# Nanobody swaps against an HTH cro/C1-type domain-containing protein

Target, an HTH cro/C1-type domain-containing protein: MTLSIDARALVIESIQDGLAQGTLEIGEAVRRLRVEVTGLHQSQFAKMCKISVRTLVHIEHGEGNQTLKSLNSVFRPFGLKMGVVRIRRDFS

Starting nanobody (VHH): EVQLVESGGGLVQPGRSLTLSCAASGFTVILNVMGWYRQAPGKQRELVAAILFQAIEYADSVKGRFTISRDNAKNSIYLQMNSLRPEDTALYYCAARGIFSKEYYWGQGTQVTVSS

Co-folded model of the target and the binder:
Amino acid sequence: MTLSIDARALVIESIQDGLAQGTLEIGEAVRRLRVEVTGLHQSQFAKMCKISVRTLVHIEHGEGNQTLKSLNSVFRPFGLKMGVVRIRRDFS
Amino acid sequence: EVQLVESGGGLVQPGRSLTLSCAASGFTVILNVMGWYRQAPGKQRELVAAILFQAIEYADSVKGRFTISRDNAKNSIYLQMNSLRPEDTALYYCAARGIFSKEYYWGQGTQVTVSS
């Protein structure tokens, strides 16, 4: 079932929220952006992001140490980039 | 510096086909919502087709007859219009917006006239 064009913007926001809250890992976020937002196969998505298919596969699987440049290449099409968030400290 | 340049309009007989093109500059078509709108005399501008990544939407009146497509290398979109009818007569606009924006940038339009 294919999401509407406007619903895809909401999916991007949901993925961003999961990343910011630490409840969604980067590899899974990238896979969801590819599958749920673009609908592209890995070869098509890698070409769009200007990275190799191998790099994309490693990113999606959470493997190895990927560069900030390669991660930003994946997020830029969605209006996102890597950044930092405040660590939540629990006091009781 | 966002520019959209439509071409391919003309006068055609009912039942014939026509292909509209829109060349975009100042942004990348695959990263944005791209669409075709049309406006007939005395009517409001209406959506004909829109595309974002692999998502495509058509107005009910054109489903099965019109096909929107994108060529990323040429930074262009197209509208293949088959089985044209007199009611398809309108000024056709190429339009673009960001994924999170509701405001479109508009081309100048290309006239399509379908008549005997």

The site on the target combined helical residues I5, D6, R8, A9, I12, E13, V37, T38 and M48 with loop residues L3, S4, G39, L40, P77 and F78. The starting binder set CDR1 against target I5, M48 and P77, CDR2 across I5, R8 and the stretch from V37 to L40, and CDR3 along the helix from D6 to E13.

Numbering is sequential along each chain and follows no antibody scheme. All structures and binding outcomes here were computed, not measured.

## V33Q/F53E/Q54S

These swaps were expected to hurt badly, and the mutant could not be placed reliably. Binder V33 had touched target I5, while F53 had lain against target V37, T38, M48 and F78. Polar or charged replacements probably suited these largely nonpolar surfaces poorly, though no single swap could be blamed.

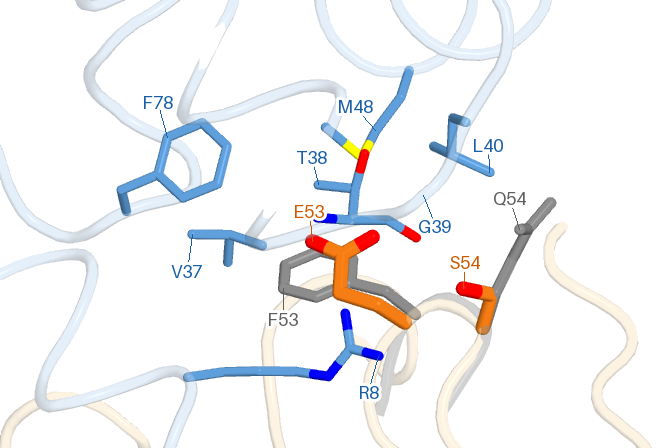
F53E and Q54S, laid onto the earlier pose near target V37, T38, M48 and F78, with old side chains gray, new ones orange and target residues blue. Only one of the repeated predictions is pictured each time, with dashes for its possible hydrogen bonds; only those that persist from model to model count as bonds in the text.

## I30L

This swap was expected to make little difference and was not kept. Isoleucine and leucine, alike in size and hydrophobicity, both rested against target M48.

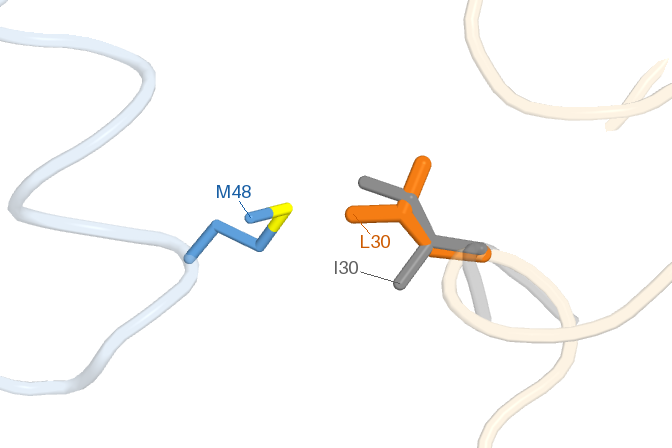
I30L beside target M48.

## F53N/I99E/F100I

The prediction was that this mutant would hurt severely, and it yielded no dependable pose. It removed the binder's ring near target M48 and put a carboxylate where I99 had covered target A9 and I12. Burying that charge near target E13 could have been costly.

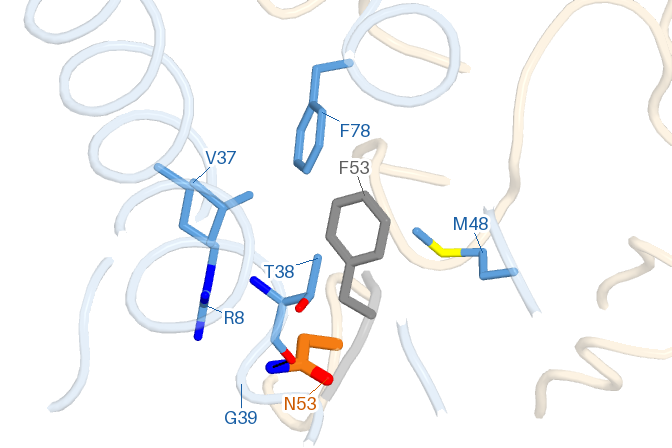
F53N among target V37, T38, M48 and F78.

## L31M/L52V/A55F

Together these swaps were expected to hurt. Binder L31, L52 and A55 had met target P77, I5 and R8, respectively, but the new arrangement was too uncertain to read. Valine may have covered less surface, or phenylalanine may have overfilled the alanine's space.

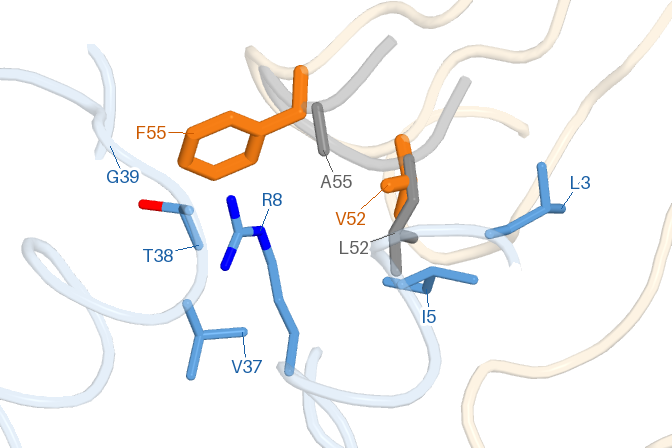
A55F and L52V near target I5, R8 and V37.

## Q54T

Q54T was expected to help and became the running best. Binder Q54 had touched target L40 and shared a main-chain hydrogen bond with target T38. Threonine kept that bond, added another to the T38 backbone and settled against target G39. Its short side chain probably held a hydroxyl at a good distance from the target's backbone.

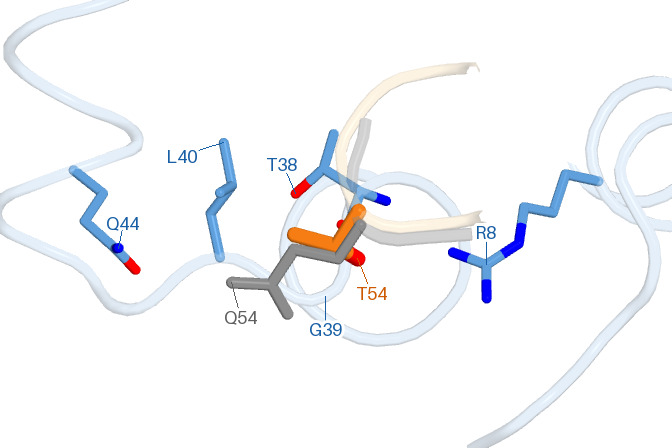
Q54T beside target T38, G39 and L40.

## L31T/L52F/F100L

This mutant was predicted to help further, and all three swaps joined the running best. Binder L52 had reached only target I5, whereas F52 also reached R8 and V37. Binder T31 and L100 kept their predecessors' partners, while F53 gave up target V37 and F78. The ring's wider coverage at 52 was a plausible source of the gain, but it was not tested alone.

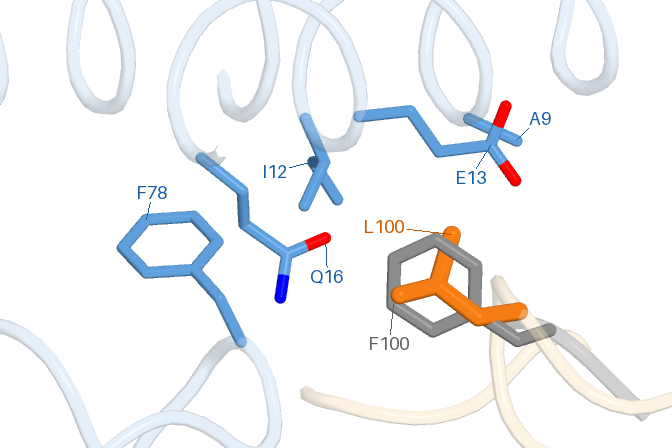
F100L against target A9, I12 and E13.

## A50F

This single swap was expected to hurt a great deal. Binder A50 had only grazed target I5. Phenylalanine made fuller contact, and binder I99 gained target F78, but T54 lost its main-chain bond to target T38 and its contact with G39. The ring apparently disturbed how CDR2 sat.

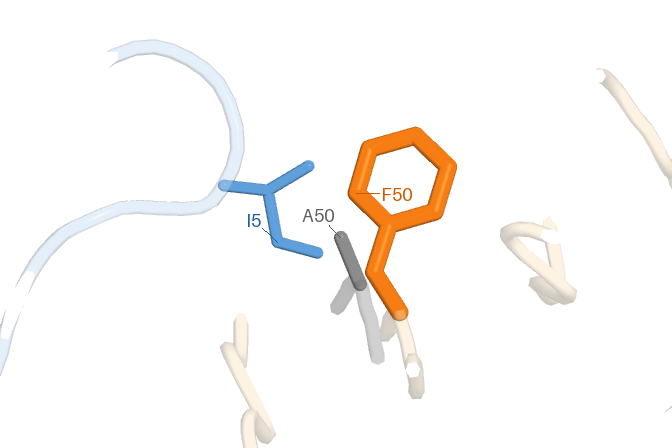
A50F beside target I5.

## A50Y/F52W/A55Q

These swaps were also predicted to hurt heavily. Binder Y50 met target I5, W52 traded I5 for F78, and Q55 hydrogen-bonded to target R8 and the T38 backbone. Despite further new contacts, binder T54 lost its bonds to T38 and its contact with G39, again suggesting that bulky rings displaced the loop.

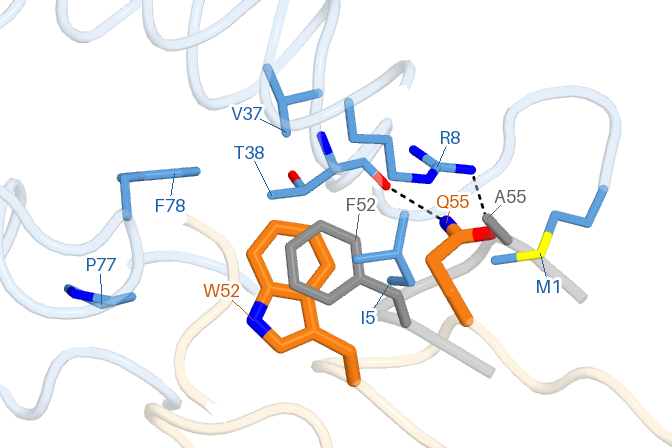
F52W and A55Q among target I5, R8, V37, T38 and F78.

## N32Y/F52L/E57D

This combination was expected to hurt sharply. Returning binder 52 to leucine gave up its contacts with target R8 and V37, although F53 recovered V37 and F78. Binder D57 still bonded to the target I5 backbone, but T54 lost its main-chain bond to target T38, and L100 left target E13. Binder 32 had no stable partner before or after, so any effect there was probably indirect.

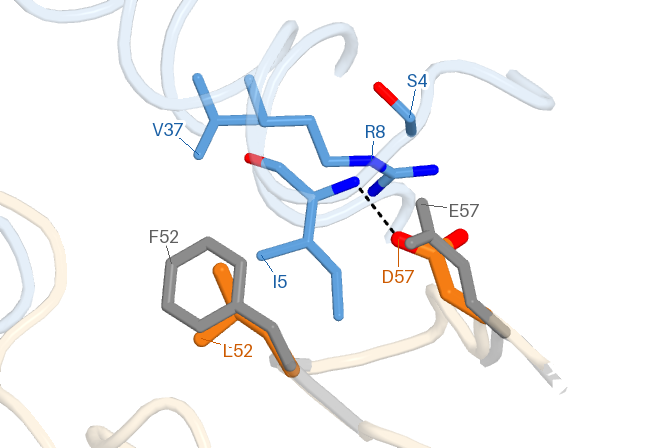
E57D and F52L near target S4, I5, R8 and V37.

## A50L

Leucine was expected neither to help nor to hurt, leaving the running best unchanged. It leaned on target I5, as binder A55 now did too. Unlike the aromatic swaps at 50, it left the contacts of binder T54 intact, which may explain why it was tolerated.

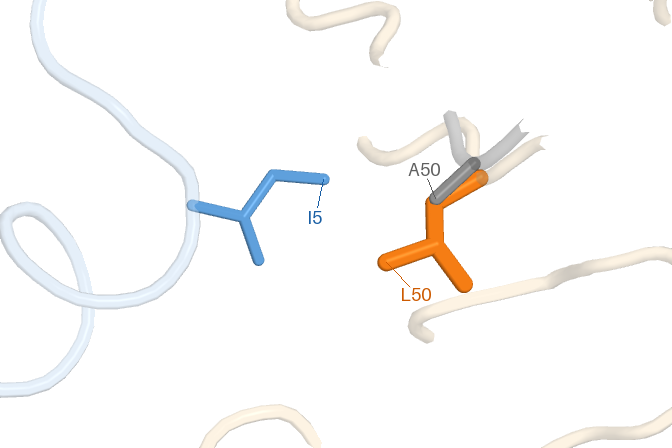
A50L beside target I5.

## V33Y/F53T/T54L

The mutant was expected to hurt greatly, and its placement was unresolved. In the running best, binder F53 covered target T38, L40 and M48, while T54 hydrogen-bonded to target R8 as well as T38. The swaps removed both ring and hydroxyl from those positions and may have crowded target I5 with tyrosine.

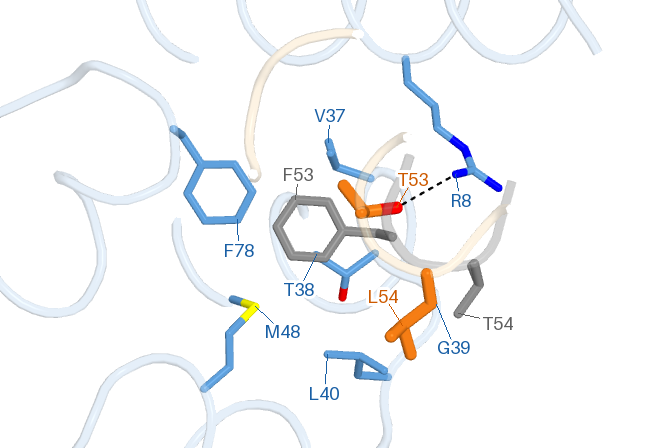
F53T and T54L near target R8, T38, L40 and M48.

## T54K/E57F/L100K

Predictions had this set hurting severely, with no trustworthy pose. The swaps removed the hydroxyl at binder 54 and the glutamate that had bonded to the target I5 backbone. Lysine at 100 might have suited target E13, but probably not the nonpolar A9 and I12.

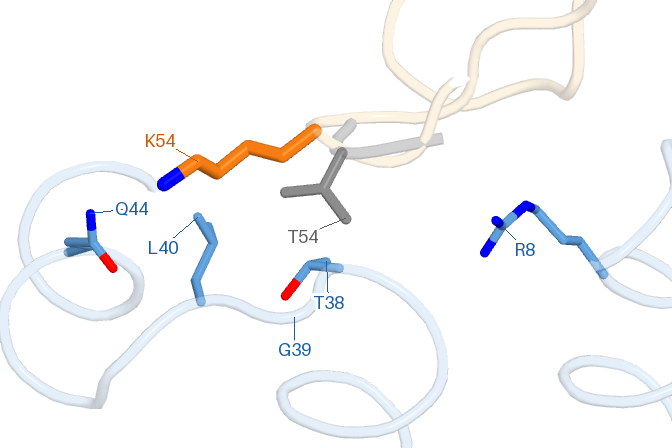
T54K near target R8, T38 and G39.

## T54H/E57F/R97F

These swaps were likewise expected to hurt badly. Besides replacing both hydrogen-bonding side chains at binder 54 and 57, they removed the charge that let R97 form a salt bridge with target D6. No new contacts could be assigned with confidence.

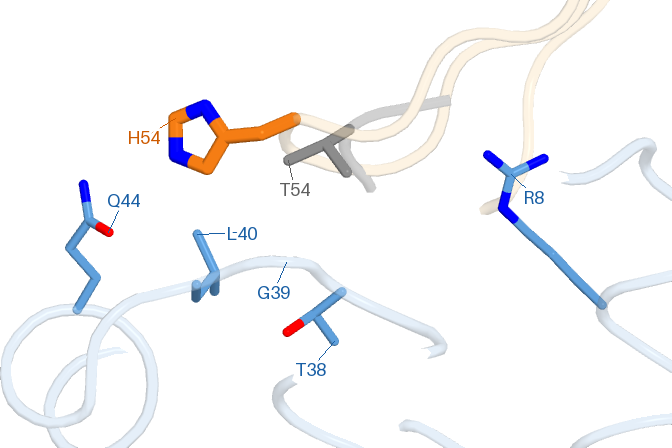
T54H near target R8, T38 and G39.

## T54S/E57D/R97F

This mutant too was predicted to hurt greatly and found no settled position. Serine and aspartate preserved the hydroxyl and the negative charge, which cast suspicion on the lost salt bridge to target D6. However, E57D had appeared in another poor mutant, and R97F was never isolated.

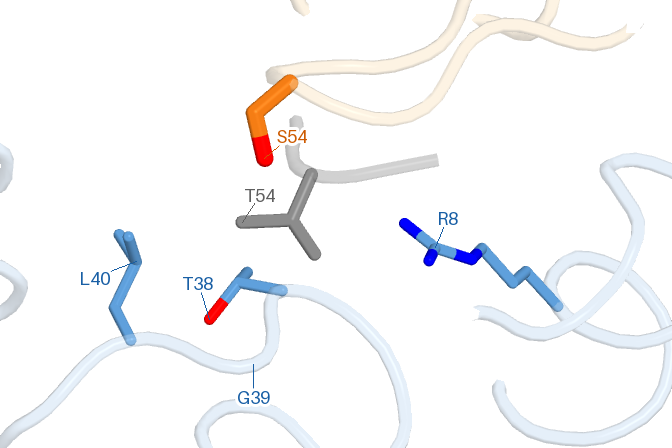
T54S near target R8, T38 and G39.

## F52A/T54Y/E57V

The three swaps were expected to hurt, and the pose shifted. Binder A52 retained only target I5, while Y54 spread over target I5, R8, I12 and V37, perhaps filling the space the old ring had left. Y54 bonded to R8 and the I5 backbone but not to T38. Binder V57 lacked the glutamate's hydrogen bond, and I99 and L100 both lost target I12.

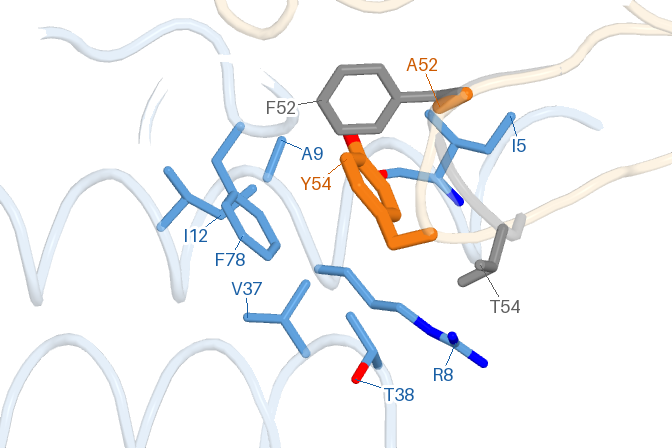
T54Y and F52A among target I5, R8, I12 and V37, with the old binder laid onto the new pose.

## I30M/N32G/A50L

This mutant was expected to help, and all three swaps were kept. Binder M30 stayed on target M48, L50 and A55 met target I5, and L100 lost target E13. The contacts did not explain the gain, since A50L alone had been neutral. Methionine may have fitted better, or G32, which had no stable target partner, may have relaxed CDR1.

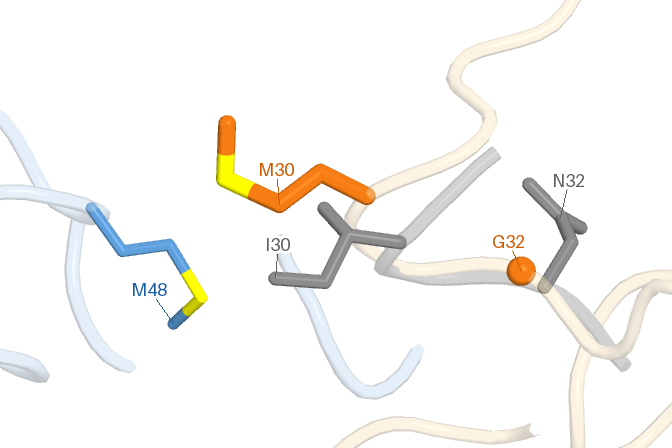
I30M and N32G with target M48.

## The final design

The overall best carried I30M/L31T/N32G/A50L/L52F/Q54T/F100L. It was predicted to bind far better than the start, through a confidently modelled interface.

Final nanobody: EVQLVESGGGLVQPGRSLTLSCAASGFTVMTGVMGWYRQAPGKQRELVALIFFTAIEYADSVKGRFTISRDNAKNSIYLQMNSLRPEDTALYYCAARGILSKEYYWGQGTQVTVSS

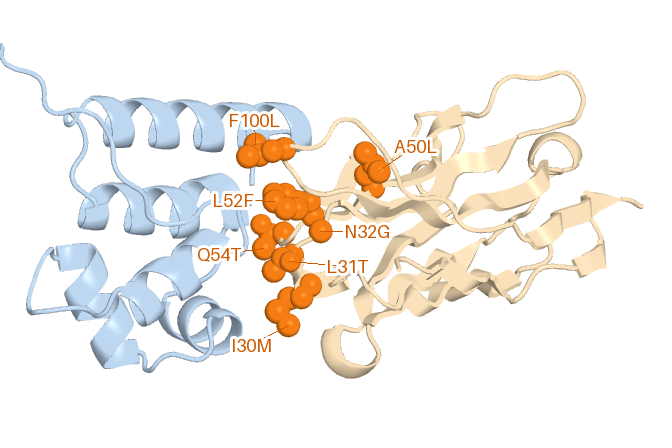
The whole final complex, with the target pale blue, the binder pale orange and side chains that differ from the start as orange spheres.

## What this target wants

The predictions favored hydrophobic coverage centered on CDR2. Binder F52 spanned target I5, R8 and V37, F53 covered target T38, L40 and M48, and V33, L50 and A55 surrounded target I5. On either side, binder M30 and T31 met target M48 and P77, while the aliphatic I99 and L100 covered target A9 and I12.

The favored polar side chains were threonine at binder 54 for the target T38 backbone, glutamate at 57 for the target I5 backbone, and arginine at 97 for target D6. Only the threonine's benefit was shown by a single swap.

The predictions argued against aromatic rings at binder 50 and, from combined swaps only, against polar residues at 53, long or bulky ones at 54, and charges at 99 or 100. Extra contacts did not pay when they came with a looser hold of binder 54 on target T38 and G39.